Side-chain variants of a minibinder against profilin

The binder covered a surface of profilin, an actin-binding protein, here from Basidiomycota, where several strands met neighbouring loops and helices. The strands presented hydrophobic side chains bordered by lysine and arginine. All structures and binding effects described here were computed rather than measured, and remain predictions however plausible they seem.

Target sequence: MSWQAYVDTNLVGSGKVSKAAILGQQGGIWAQSAGYNLSQEEQNNLIKIHSDPSNAQANGVRAQGQKFLTIRADDRSVYGKKQADGIIIVKTKQAILVAEYAHPTQPGEATKVVEELADYLISVGY

Starting binder sequence: MPNTPKERRRLRKRRIFNTLQAYLIAYFDATDDLEFFIDNNPGEADDDDRKLLAEMRKGLDEFAKMLEDFEDTID

The 75-residue minibinder engaged this surface with two helices. The first laid Phe17, Leu24, Ile25 and Phe28 across the patch around profilin's Leu69 and Ile71, while the second paired acidic residues with target lysines. Each candidate was made from the running best, initially this design.

The first candidate combined F28Q, L60E and E68Y, and was expected to bind far more weakly than the starting design. It could not be placed reliably on profilin. Previously, binder Phe28 had rested against target Ile71, Tyr79 and Pro107, Leu60 against Lys81, and Glu68 had formed a salt bridge with Lys82. Losing any of these could have contributed.

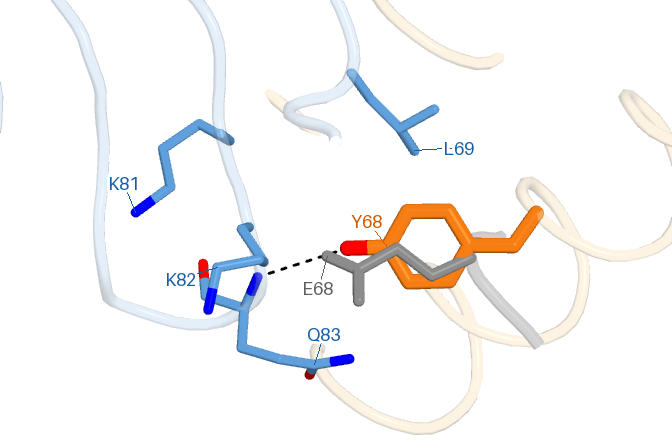
E68Y near target Leu69, Lys81, Lys82 and Gln83, with the old side chain gray, the new one orange and target residues blue. Each close-up shows one of several predicted models, with close polar atoms joined by dashes; the text counts only contacts that most of the models share.

Predicted affinity for the A64V candidate rose sharply, making it the running best. In the second helix, Ala64 had only grazed profilin's Leu69, Lys81 and Gln83, whereas valine packed against the latter two. Its added methyl groups probably filled spare room at the interface.

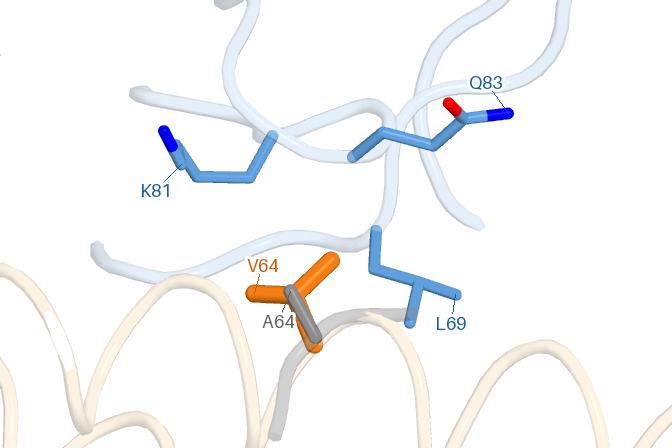
A64V beside target Leu69, Lys81 and Gln83.

With R57P in place, modelled binding was about the same as for the running best, and the mutation was not kept. Arginine in the second helix had leaned on target Gln106, which proline scarcely reached. New packing of binder Ile25 on target Thr70, and of Leu60 on Ile71, may have compensated.

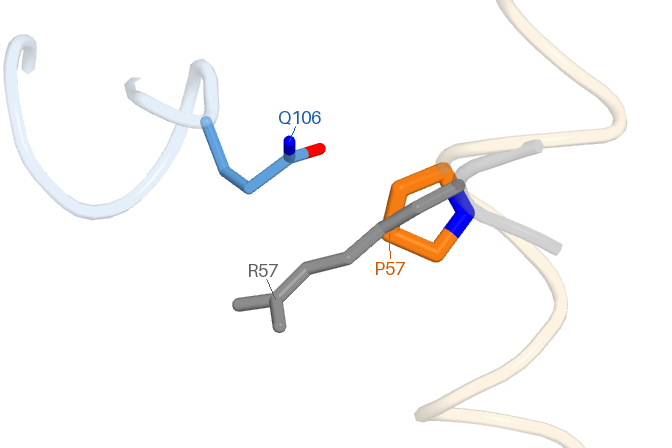
R57P beside target Gln106.

The complex carrying L24V, I25F and F28L was predicted to hold together far less tightly than the running best. No dependable binding geometry emerged. All three original first-helix residues had touched target Ile71, and their replacements were still hydrophobic, suggesting that shape mattered here, although no single mutation could be blamed.

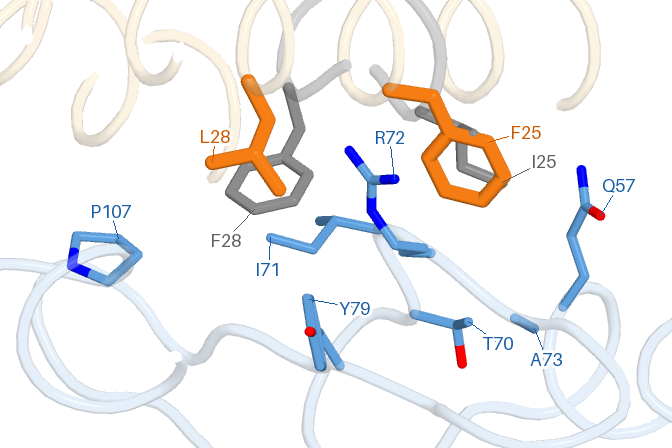
I25F and F28L near target Gln57, Ile71, Arg72, Tyr79 and Pro107.

The V64S candidate was expected to bind far more weakly than the running best. Serine retained contact with target Lys81 and added a hydrogen bond to the backbone of Gln83. That bond apparently could not replace valine's nonpolar bulk, perhaps because a hydroxyl must give up water to enter an interface.

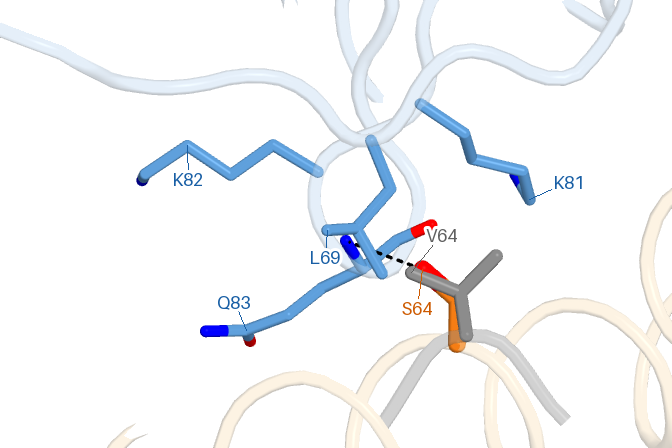
V64S beside target Leu69, Lys81, Lys82 and Gln83.

For the candidate combining A22S, D61W and L67M, predicted affinity fell steeply. Its position on profilin was uncertain. Binder Ala22 and Leu67 had only brushed the target, whereas Asp61 had formed a salt bridge with target Lys81. Losing that charge was a plausible cause, though this candidate did not isolate it.

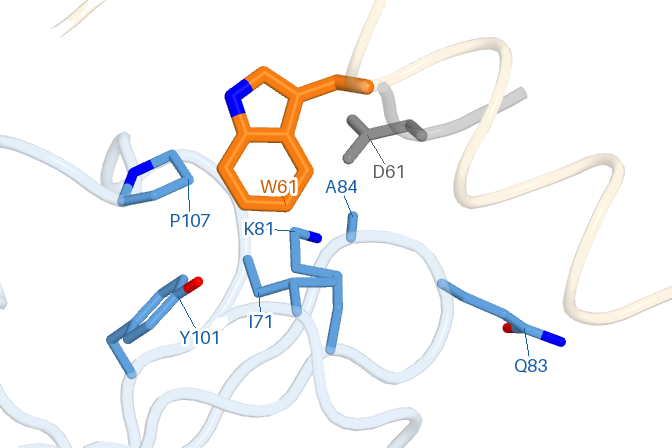
D61W near target Lys81, Gln83 and Ala84.

With V64Y in place, computed binding was far weaker than for the running best. No reliable arrangement of the complex was obtained. The space against target Lys81 and Gln83 that accommodated valine was probably too small for an aromatic ring.

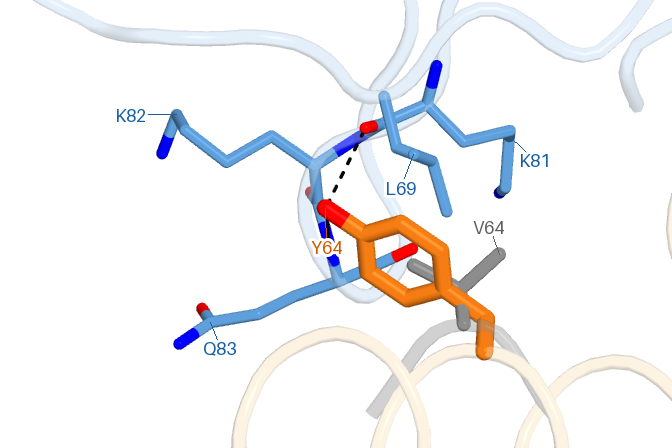
V64Y beside target Leu69, Lys81, Lys82 and Gln83.

The complex with the E68H candidate was modelled as much less tight than the running best. In the second helix, Glu68 had touched target Leu69 and Gln83 and hydrogen-bonded to the latter's backbone. Histidine instead bonded to the backbones of target Lys67 and Lys81 and packed against Lys67, Phe68, Leu69 and Lys82. Removing a negative charge among these lysines may have outweighed the broader contact.

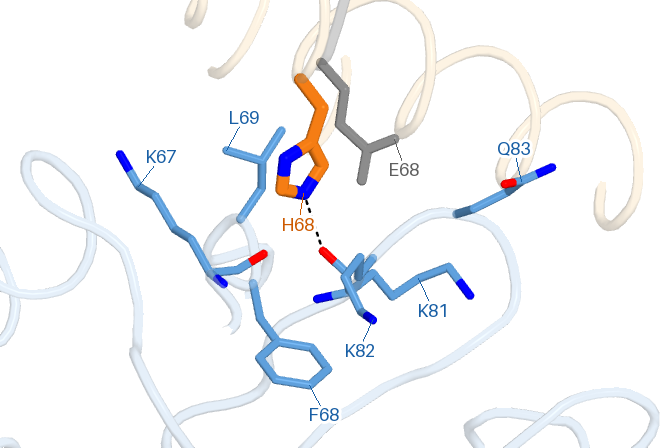
E68H among target Lys67, Phe68, Leu69, Lys81, Lys82 and Gln83.

The V64W candidate was expected to bind much more weakly than the running best. Valine's packing on target Lys81 and Gln83 gave way to a complex with no trustworthy geometry. As with tyrosine, crowding was the likely explanation.

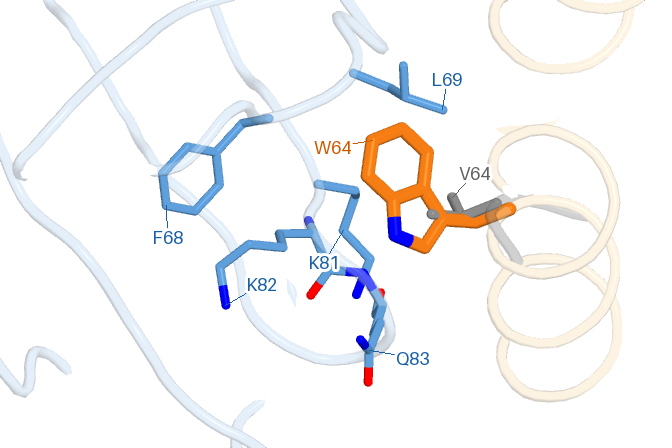
V64W, laid onto the earlier design's pose, near target Leu69, Lys81 and Gln83.

Predicted affinity for the D61P candidate went down. Proline preserved the contact with target Ala84 but lost aspartate's salt bridge to Lys81. Lacking a backbone amide hydrogen, it may also have disturbed the second helix.

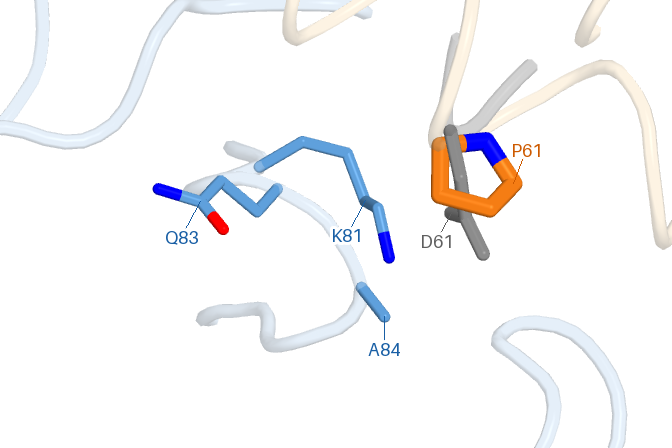
D61P beside target Lys81, Gln83 and Ala84.

With D61H in place, modelled binding was far weaker than for the running best. Histidine likewise touched target Ala84 without pairing with Lys81. The shared loss pointed to a role for the carboxylate, although the contacts did not explain why histidine fared worse than proline.

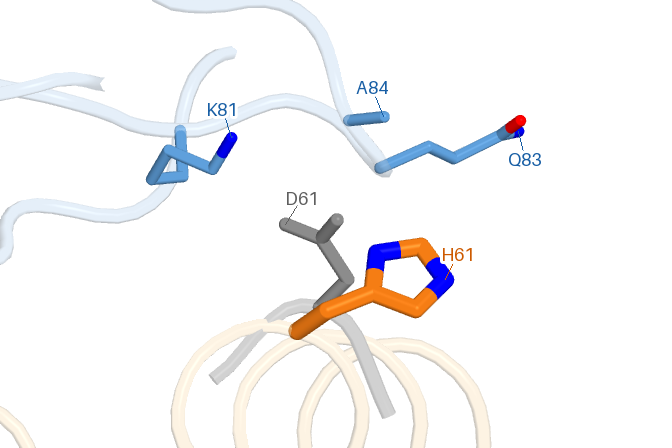
D61H beside target Lys81, Gln83 and Ala84.

The L24W complex was predicted to be far less tight than the running best. Leu24 had sat against target Ile71, and with tryptophan the binder could not be positioned with confidence. The large indole probably did not fit between the first helix and profilin's strands.

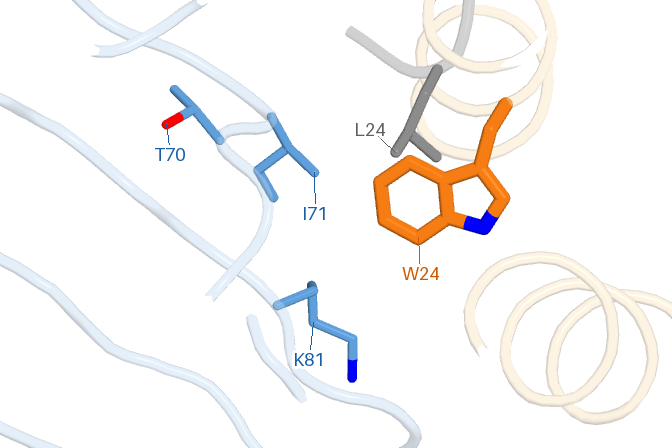
L24W near target Thr70, Ile71 and Lys81.

The D32M candidate was expected to bind more tightly, and became the running best, retaining A64V. This first-helix position exchanged a salt bridge with target Arg72 for packing on Gly108. Glycine leaves the backbone of that target helix accessible, which may suit a flexible nonpolar side chain, and binder Asp29 still paired with Arg72. Binder Phe17 and Gln21 also gained contact with target Leu69.

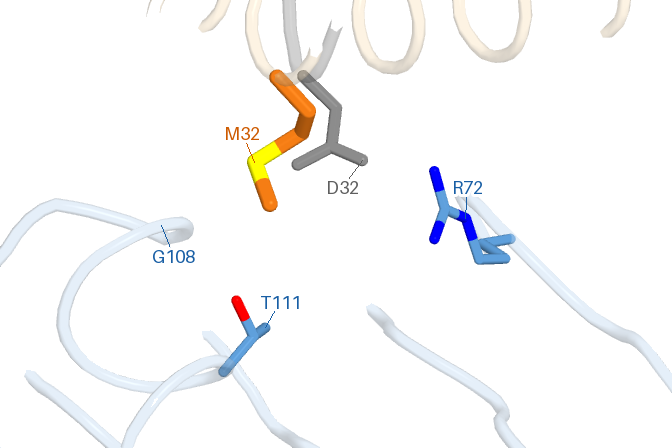
D32M near target Arg72, Gly108 and Thr111.

Predicted affinity for the R57W candidate stayed about the same, so arginine was retained. Tryptophan extended the contact from target Gln106 to Pro107, but binder Phe28 lost its own contact with that proline, possibly cancelling the gain.

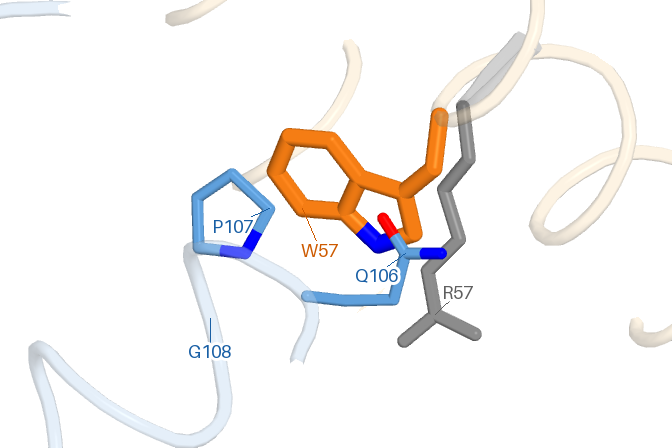
R57W beside target Gln106, Pro107 and Gly108.

With E35H, D39E and R57Y in place, computed binding was stronger, and all three passed into the running best. His35 settled against target Gly108, which glutamate had hardly reached. Asp39 had made no lasting contact, whereas the longer Glu39 formed a salt bridge with target Lys112. Tyr57 kept arginine's contact with target Gln106, added Pro107 and hydrogen-bonded to the Gly108 backbone. Binder Met32 and Phe36 also gained packing nearby. Fuller coverage of this target helix probably helped, but the credit could not be divided among the mutations.

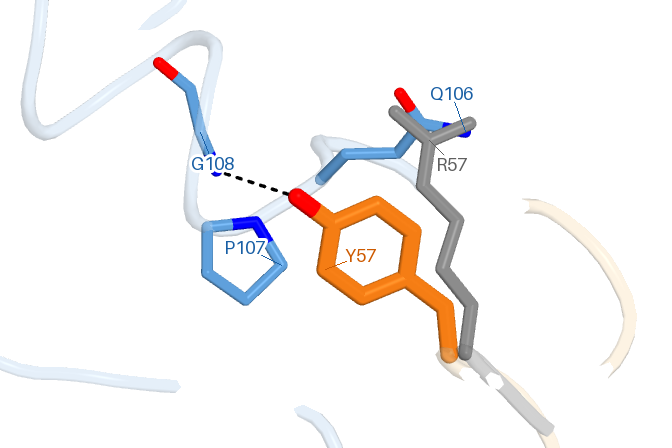
R57Y beside target Gln106, Pro107 and Gly108.

The complex carrying H35F, F36D and L60E was predicted to be less tight than the running best. Phe35 reached beyond target Gly108 to Glu109 and Lys112, but Asp36 gave up phenylalanine's packing on Gly108 and Lys112. Glu60 only skimmed target Lys81, against which leucine had packed, and binder Phe28 and Met32 both lost target Pro107. Lost hydrophobic packing may have outweighed any benefit at position 35.

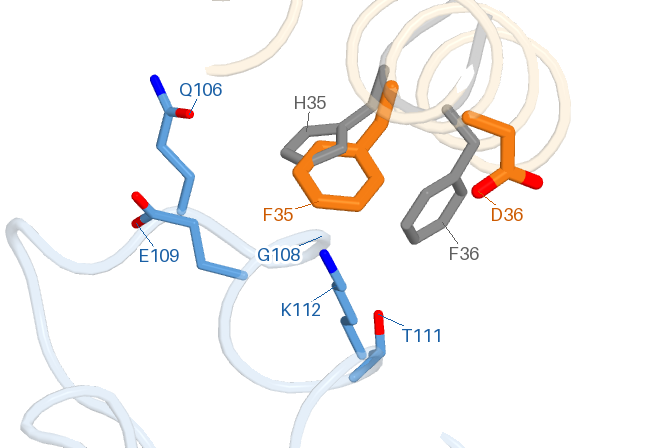
H35F and F36D near target Gly108, Glu109 and Lys112.

The best design overall carried D32M, E35H, D39E, R57Y and A64V, and was predicted to bind far more tightly than the starting design, with a confidently modelled interface.

Final binder sequence: MPNTPKERRRLRKRRIFNTLQAYLIAYFDATMDLHFFIENNPGEADDDDRKLLAEMYKGLDEFVKMLEDFEDTID

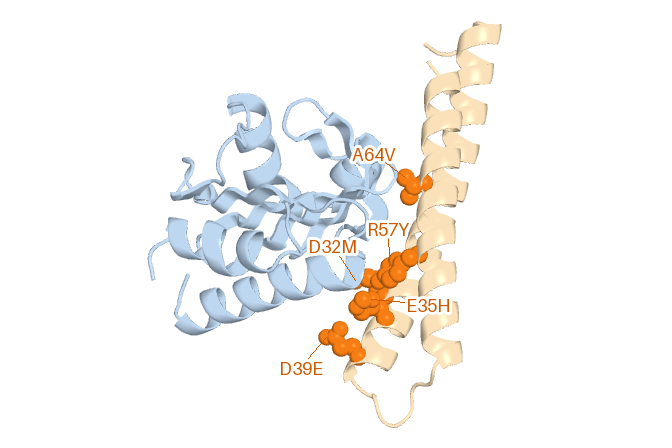
The whole final complex, with profilin pale blue, the binder pale orange and side chains that differ from the start as orange spheres.

Taken together, the predictions favored a binder with a closely fitted hydrophobic face, in which Phe17, Leu24, Ile25 and Phe28 covered target Leu69 and Ile71 while Gln21 bonded to nearby target backbone. Binder position 64 was best served by valine, with alanine and serine apparently too small or polar and aromatic rings too large. Acidic residues were preferred at binder positions 61 and 68, near profilin's lysines, and Asp29, Glu39 and Glu71 supplied further salt bridges. Around target Pro107 and Gly108, the predictions favored methionine over aspartate at binder position 32, and supported His35, Glu39 and Tyr57 as a group. They argued against tryptophan at position 24, against removing the charge at 61 or 68 and, from combined mutations only, against reshaping Ile25 and Phe28 or replacing Phe36 and Leu60 with acids.